# Changing a minibinder against a bacterial STAS/SEC14 domain-containing protein

The target is a bacterial STAS/SEC14 domain-containing protein.

Target sequence: MKFSLTDYAYPASAGSYRIDPRRRLRIEEYRGKVGLADLKDIVRAVVSDPDWSPDLNGLVDFTKAELELSANDVLRLALMLRQEQNRSRGWVVFAVSNSVAFGVVRMLGYWARCTERFRIFNSREEAEKWLERHHGNSPPAFREAALCPA

Starting binder sequence: SKEFQKLILKILAQFFAAAGANDGEEEDSEESFVVRYRPKSPLARRLHRIVKRRAKKNGISIAEAVSEVAMKLASASSKEEVKKLIDELEKEL

Backbone model:
């Protein structure tokens, strides 16, 4: 049974996602207070979606979110993202509106070993513009530690 | 329940952001860190001092120092353990 089809009616859940196969893009949008469980729920939902592929690019919008995480929470999320079933090979582009979110995403990139594929912008508009310029380009391949140049 | 730990992370994340965290930023300097960020609470001033001096003493970037401090604190299970770790980090200075 369906409720009314108004798309705007709910009190915000912390996050939502959609996959746009034509753009080869997953889009995550967060609002309000966002904790570790909210982020993990979205990760699990995305990678279980029939349209998911590790080759999708990602656009993650934190501009309306207040991230409420401890350093332990960020570490646990980073470890989750490093698991094989959750790995992404595409660009992951973040939109943030404050220095806390910027720093958290940077920290996440360091600990998940994703700094080469993470891009962080101070607005949704800048994130989308960058993504349009680079949607056909693959990010650098993951480097094996033993093969890093001296 | 973890309000203190969340406050600590917010402070450290602001340090990370101030350390020139945009794409293509290759190296932080101690002076750049100071110019871009002014801690506003006693706790933030304390953590700023720890990060700054750790970077200088160990010859690492501000970003690396923030990451190291945050990682040490990530292992703490209680507010009391976090406070003890901060005291220990401060004594190393």
């Amino acid at each position: 049974m369906k409720f009314s089809l108004t798309d705007y009616a709910y009190p915000a859940s912390a996050g939502s996602y959609r996959i746009d196969p034509r753009r080869r893009l997953r889009i995550e949008e967060y609002r309000g207070k966002v904790g570790l469980a909210d982020l993990k729920d979205i990760v699990r939902a995305v990678v279980s979606d029939p349209d998911w592929s590790p080759d999708l690019n990602g656009l993650v919008d934190f501009t309306k979110a207040e991230l409420e995480l401890s350093a332990n929470d960020v570490l646990r999320l980073a470890l989750m993202l490093r698991q094989e079933q959750n790995r992404s090979r595409g660009w992951v582009v973040f939109a943030v509106s404050n220095s806390v979110a910027f720093g958290v995403v940077r920290m996440l990139g360091y600990w998940a070993r994703c700094t080469e594929r993470f891009r962080i912008f101070n607005s949704r508009e800048e994130a989308e513009k960058w993504l349009e310029r680079h949607h056909g380009n693959s990010p650098p391949a993951f480097r094996e530690a033993a093969l890093c140049p001296a | 329940s973890k309000e203190f730990q969340k406050l600590i992370l917010k402070i450290l994340a602001q340090f990370f952001a101030a350390a020139g965290a945009n794409d293509g930023e290759e190296e932080d300097s101690e002076e750049s860190f100071v110019v871009r960020y002014r801690p506003k609470s006693p706790l933030a001033r304390r953590l700023h001092r720890i990060v700054k001096r750790r970077a200088k003493k160990n010859g690492i970037s501000i970003a690396e120092a923030v990451s190291e401090v945050a990682m040490k604190l990530a292992s703490a299970s209680s507010k009391e353990e976090v406070k003890k770790l901060i005291d220990e980090l401060e004594k190393e200075l």

All structures and binding effects described here are computed predictions, and none was measured in an experiment.

## What do Glu27 to Gly and Ser67 to Asn do to the binder?

The pair is predicted to be harmless but no help, so the starting design remains the current lead. Binder position 27 lies in a loop and has no lasting target contact with either residue. In helix 4, Asn67 keeps the hydrogen bond that serine makes to the target's Trp111, and the binder's Ala74 gains contact with that tryptophan.

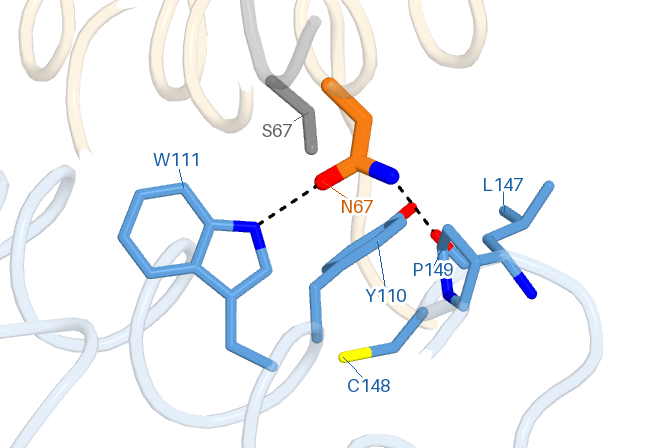
Binder Ser67 to Asn, with the old side chain gray, the new one orange, and target residues including Tyr110 and Trp111 blue. Throughout, dashed lines are the polar contacts of just the one model drawn; the discussion ignores those that don't recur across predictions.

## How does Ala19 to Asp fare?

This change is computed to be unfavorable and is dropped. Ala19, in binder helix 1, only grazes the target's Arg106. Aspartate could in principle pair with arginine, but it finds no stable contact, and the backbone hydrogen bond between binder Phe16 and Arg106 disappears. Aspartate is a poor helix former, which may unsettle this stretch.

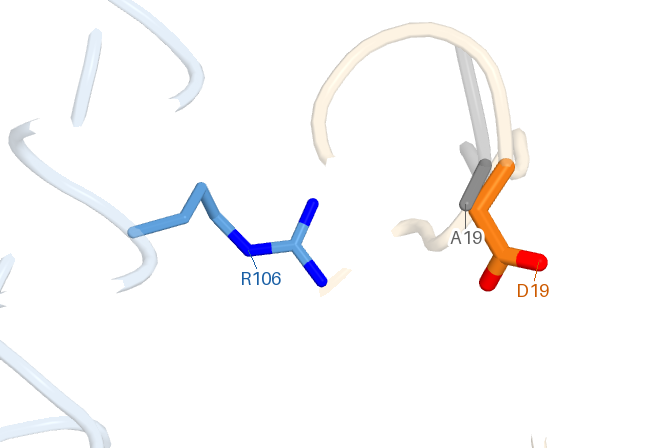
Binder Ala19 to Asp beside the target's Arg106.

## What happens with Gln14 to Lys and Ala74 to Met?

The mutant is predicted to be very harmful and is set aside. In the current lead, Gln14 of helix 1 rests against target Val100, while Ala74 of helix 4 meets target Ala71 and Leu75 and makes a backbone hydrogen bond to Asn72. The mutant cannot be placed reliably on the target, so its contacts cannot show which change is responsible.

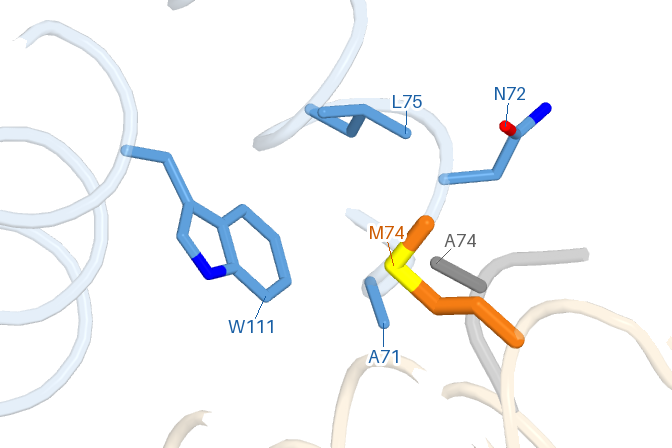
Binder Ala74 to Met with target Ala71, Asn72, Leu75 and Trp111.

## What does Ala74 to Met do alone?

By itself, it is computed to be strongly unfavorable, and the current lead stands. Met74 touches target Ala71 and Trp111 but gives up Leu75 and the bond to Asn72. In helix 1, binder Lys6 loses target Glu68 and Leu69, and binder Phe16 loses its bond to target Arg106. The longer side chain may shift the whole binder from its seat.

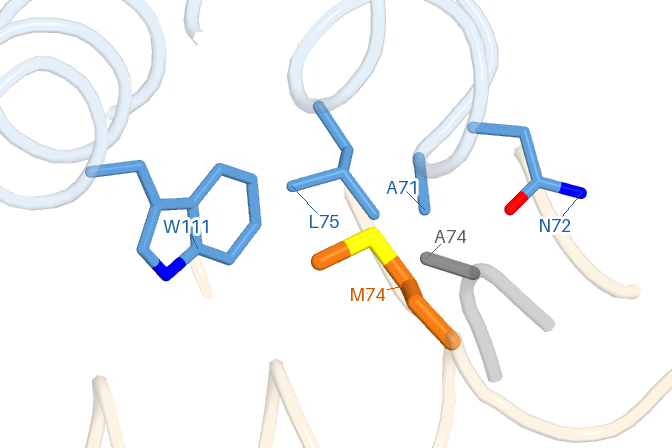
Binder Ala74 to Met among the target's Ala71, Asn72, Leu75 and Trp111.

## What about Asp23 to Leu with Ala74 to Gly?

Together they are predicted to be very harmful, and neither is kept. Leucine removes the salt bridge between the binder's loop residue Asp23 and target Arg119. Gly74, lacking alanine's methyl group, only brushes target Ala71 and Asn72, and it may also loosen helix 4. Either change could account for the result.

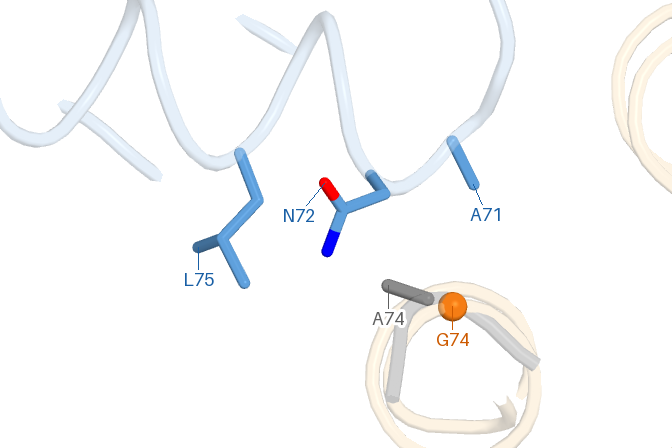
Binder Ala74 to Gly with target Ala71, Asn72 and Leu75.

## How does the design respond to Ala17 to Ser?

Serine is computed to be unfavorable, so alanine stays. Ala17, in helix 1, lies against target Ser99 and Phe102, whereas Ser17 holds only Ser99. Binder Phe16 also loses its backbone hydrogen bond to target Arg106. A polar hydroxyl probably suits this spot beside an aromatic ring less well than a plain methyl does.

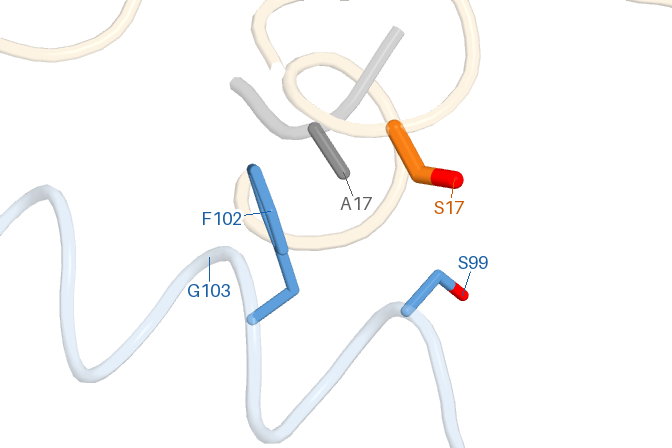
Binder Ala17 to Ser near target Ser99, Phe102 and Gly103.

## What comes of Lys6 to Tyr?

The change is predicted to be helpful, and this mutant becomes the current lead. Lys6, in helix 1, lies along the target's loop residues Glu68 and Leu69. Tyr6 keeps both and reaches target Ser70 as well. Its broad, rigid ring plausibly covers the loop better than a flexible lysine can.

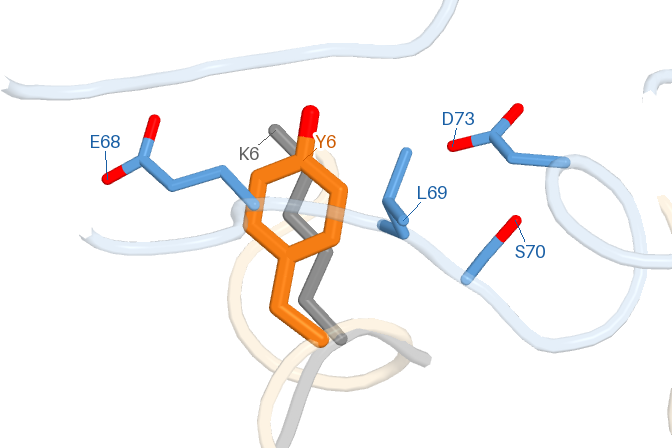
Binder Lys6 to Tyr with target Glu68, Leu69, Ser70 and Asp73.

## What is the effect of Tyr6 to Asp and Phe16 to Tyr?

This combination is computed to be strongly unfavorable, so Tyr6 and Phe16 remain. In the current lead, Tyr6 covers the target's loop, while Phe16, further along helix 1, nestles among target Gly103, Arg106, Met107 and Tyr110. No trustworthy arrangement emerges for the mutant complex. Asp6 might repel target Glu68, or the new hydroxyl might crowd the site around binder position 16, but the effects cannot be separated.

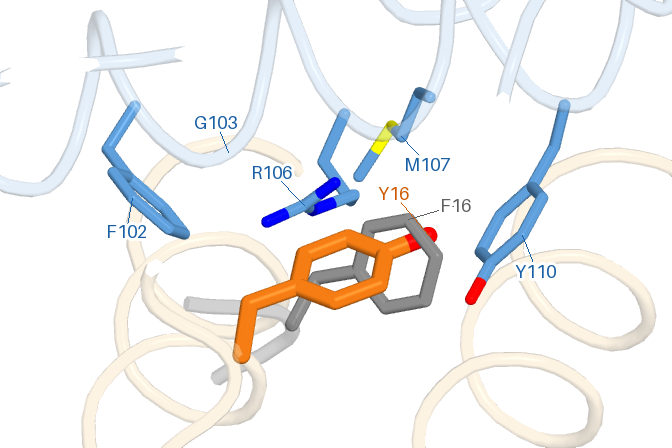
Binder Phe16 to Tyr with target Phe102, Gly103, Arg106, Met107 and Tyr110.

## How does Ala74 to Met behave with Tyr6 in place?

It is predicted to be very harmful and is not adopted. Met74 touches the same target residues as alanine, Ala71, Asn72 and Leu75, but lacks the backbone hydrogen bond. Other binder residues shift: Lys2 loses a salt bridge to target Asp73, Tyr6 loses target Ser70, Leu9 trades target Val104 for Val74, and Ser67 gains target Tyr110. This again suggests a displaced binder.

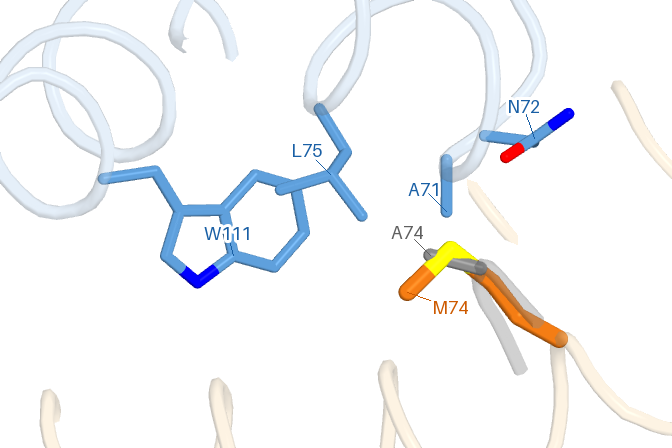
Binder Ala74 to Met facing target Ala71, Asn72, Leu75 and Trp111.

## What do Lys52 to Ile and Ser67 to Asn do together?

The pair is computed to be favorable, and both changes join Tyr6 in the current lead. Binder position 52, in helix 3, has no persistent target contact before or after. Asn67 preserves the hydrogen bond to target Trp111, which binder Ala74 now also touches. Meanwhile, binder Tyr6, Leu9 and Ala17 loosen from target Ser70, Val104 and Ser99, respectively.

These contacts do not readily explain the gain. Asn67 made no difference when paired with Gly27, which hints at a role for Ile52 within the binder, but neither change is tested alone.

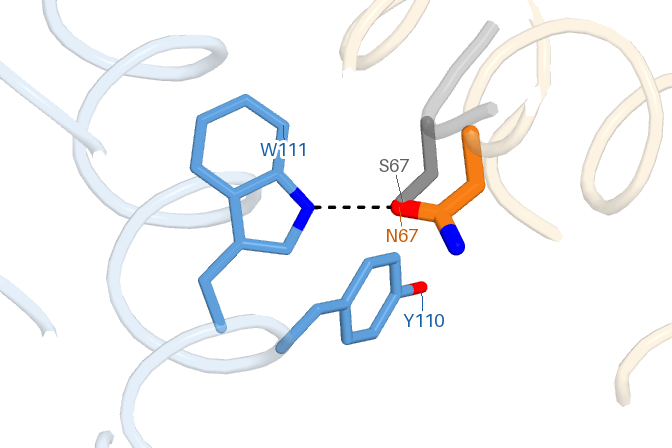
Binder Ser67 to Asn beside target Tyr110 and Trp111.

## What follows from Ala74 to Met with Leu93 to Val?

The result is computed to be strongly unfavorable, and the current lead is unchanged. Met74 retains contact with target Ala71, Leu75 and Trp111, but it now touches Asn72 without the backbone hydrogen bond. At the binder's end, neither Leu93 nor Val93 engages the target, so suspicion falls on methionine.

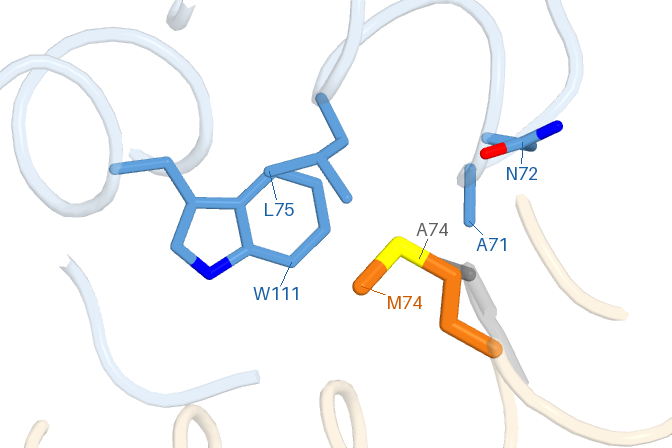
Binder Ala74 to Met alongside target Ala71, Asn72, Leu75 and Trp111.

## And Ala74 to Met alone, with Ile52 and Asn67 present?

Methionine is again predicted to be very harmful and is discarded. Its contacts with target Ala71, Leu75 and Trp111 match alanine's, but the bond to Asn72 goes, and binder Phe16 slips off target Gly103. That bond is missing from every Met74 mutant that can be placed, which suggests that close backbone approach matters here.

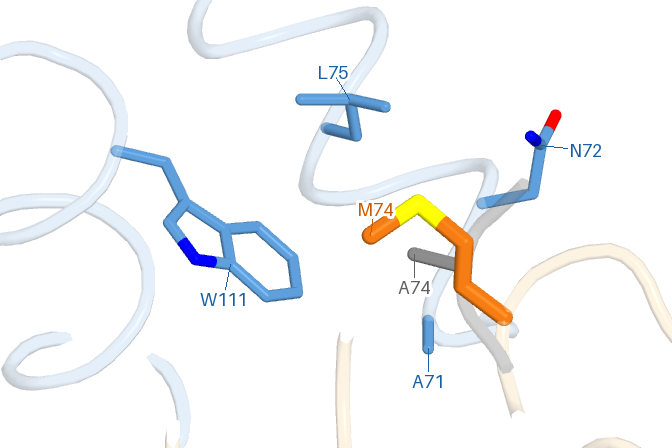
Binder Ala74 to Met, drawn with target Ala71, Asn72, Leu75 and Trp111.

## How do Gln5 to Val and Ala17 to Asn fare?

These helix 1 changes are computed to be strongly unfavorable together and are not carried forward. Gln5 skims target Leu69 and Ser70, whereas Val5 settles against Ser70. Asn17, like alanine in the current lead, only lightly meets target Ser99, Phe102, Gly103 and Arg106. Binder Leu9 regains target Val104, but binder Phe16 loses target Gly103. A poor fit for polar groups at position 17 would agree with the serine result, although Val5 may contribute.

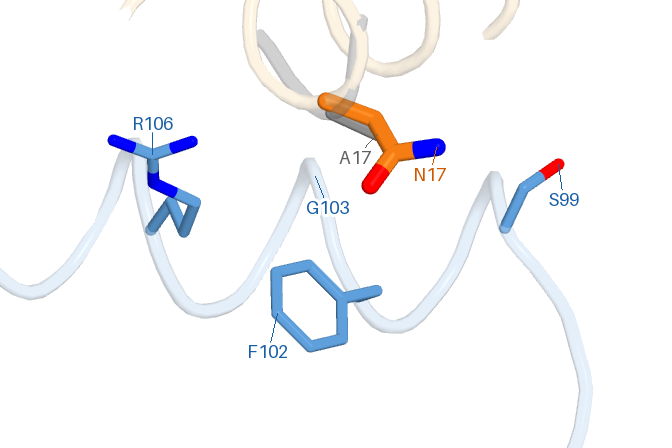
Binder Ala17 to Asn with target Ser99, Phe102, Gly103 and Arg106.

## What happens with Phe16 to Leu and Ala74 to Glu?

This mutant is predicted to be harmful, and the current lead stays. Leu16 remains by target Gly103, Arg106 and Met107 but loses Tyr110, phenylalanine's aromatic partner. Glu74 keeps the backbone bond to target Asn72 and adds another hydrogen bond to it, yet both Glu74 and binder Asn67 lose target Trp111. Binder Tyr6 and Ala17 recover earlier contacts, apparently too little to offset the losses at the target's aromatic rings.

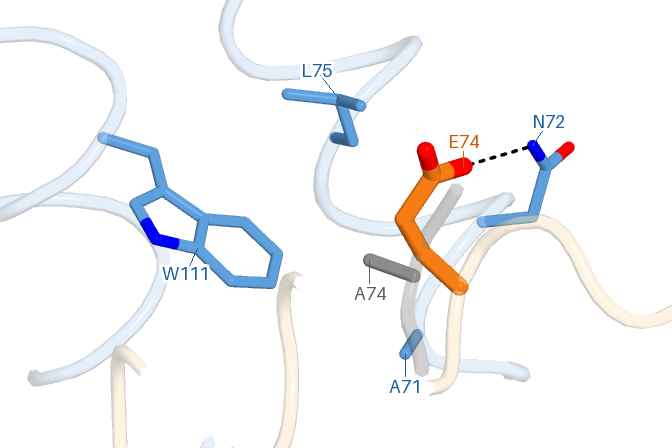
Binder Ala74 to Glu with target Ala71, Asn72, Leu75 and Trp111.

## What does Arg45 to Glu do?

The charge reversal is computed to be neutral and is not kept. Binder position 45 sits in helix 3, where neither side chain makes a lasting target contact, which probably explains the indifference.

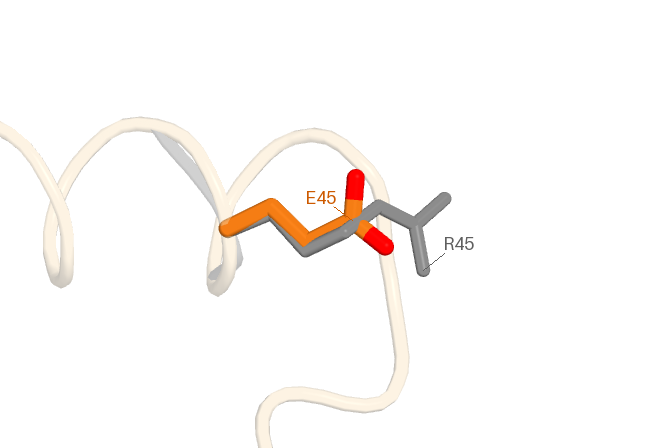
Binder Arg45 to Glu, with no target residue near enough to draw.

## What does Leu93 to Val do alone?

It is predicted to be harmless, with no gain, so Leu93 stays. Neither residue holds on to the target from the binder's terminal loop. This agrees with methionine causing the damage when the two changes came together.

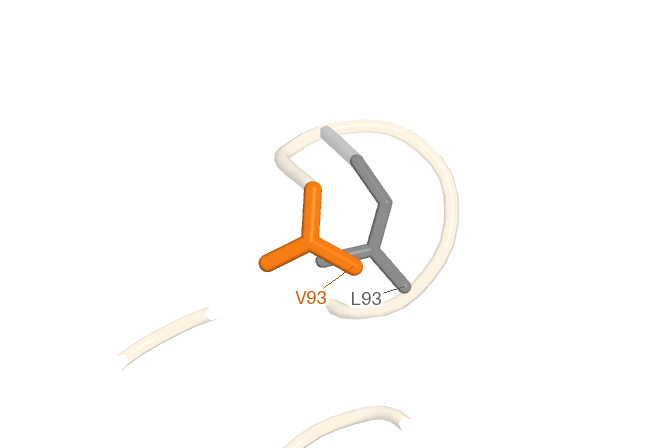
Binder Leu93 to Val, with no target residue within drawing range.

## What does this target want from a binder?

The best design overall carries Lys6 to Tyr, Lys52 to Ile and Ser67 to Asn. Together they are computed to be favorable relative to the start, and the interface is predicted with confidence.

Final binder sequence: SKEFQYLILKILAQFFAAAGANDGEEEDSEESFVVRYRPKSPLARRLHRIVIRRAKKNGISIAEAVNEVAMKLASASSKEEVKKLIDELEKEL

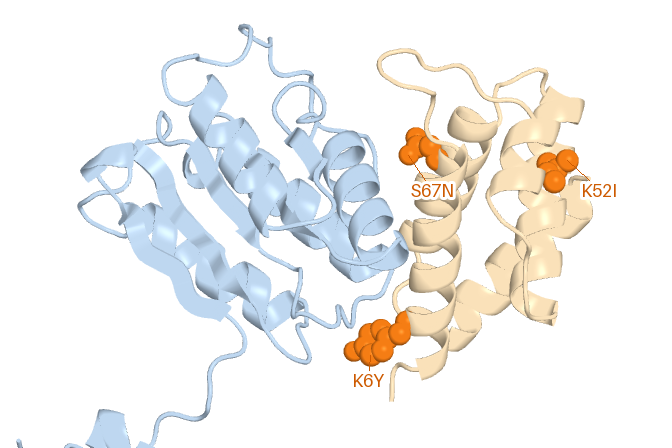
The final complex, with the target pale blue, the binder pale orange, and side chains that differ from the start as orange spheres.

The predictions favor a largely nonpolar interface carried by binder helices 1 and 4. In helix 1, they prefer tyrosine to lysine at position 6, against target Glu68 and Leu69. They support keeping aromatic Phe16 by target Met107 and Tyr110, although its replacements were tried only in pairs. Binder Leu9 lies on target Leu69 to Ala71 and Met107, while binder Lys10, Ala13 and Gln14 surround target Val100. None of these four was changed alone, so their preferences remain open.

In helix 4, the predictions favor small Ala74, which fits against target Ala71 and Leu75 while its backbone bonds to Asn72. Binder Ala70 and Met71 lean on target Trp111, and either serine or asparagine at binder position 67 can hydrogen bond to it.

The clearest thing to avoid for predicted binding is methionine at binder position 74, and glycine and glutamate there also appear only in unfavorable pairs. Polar replacements for binder Ala17 and aspartate in place of Ala19 are likewise disfavored, so an alanine near this target should not be assumed to be spare room.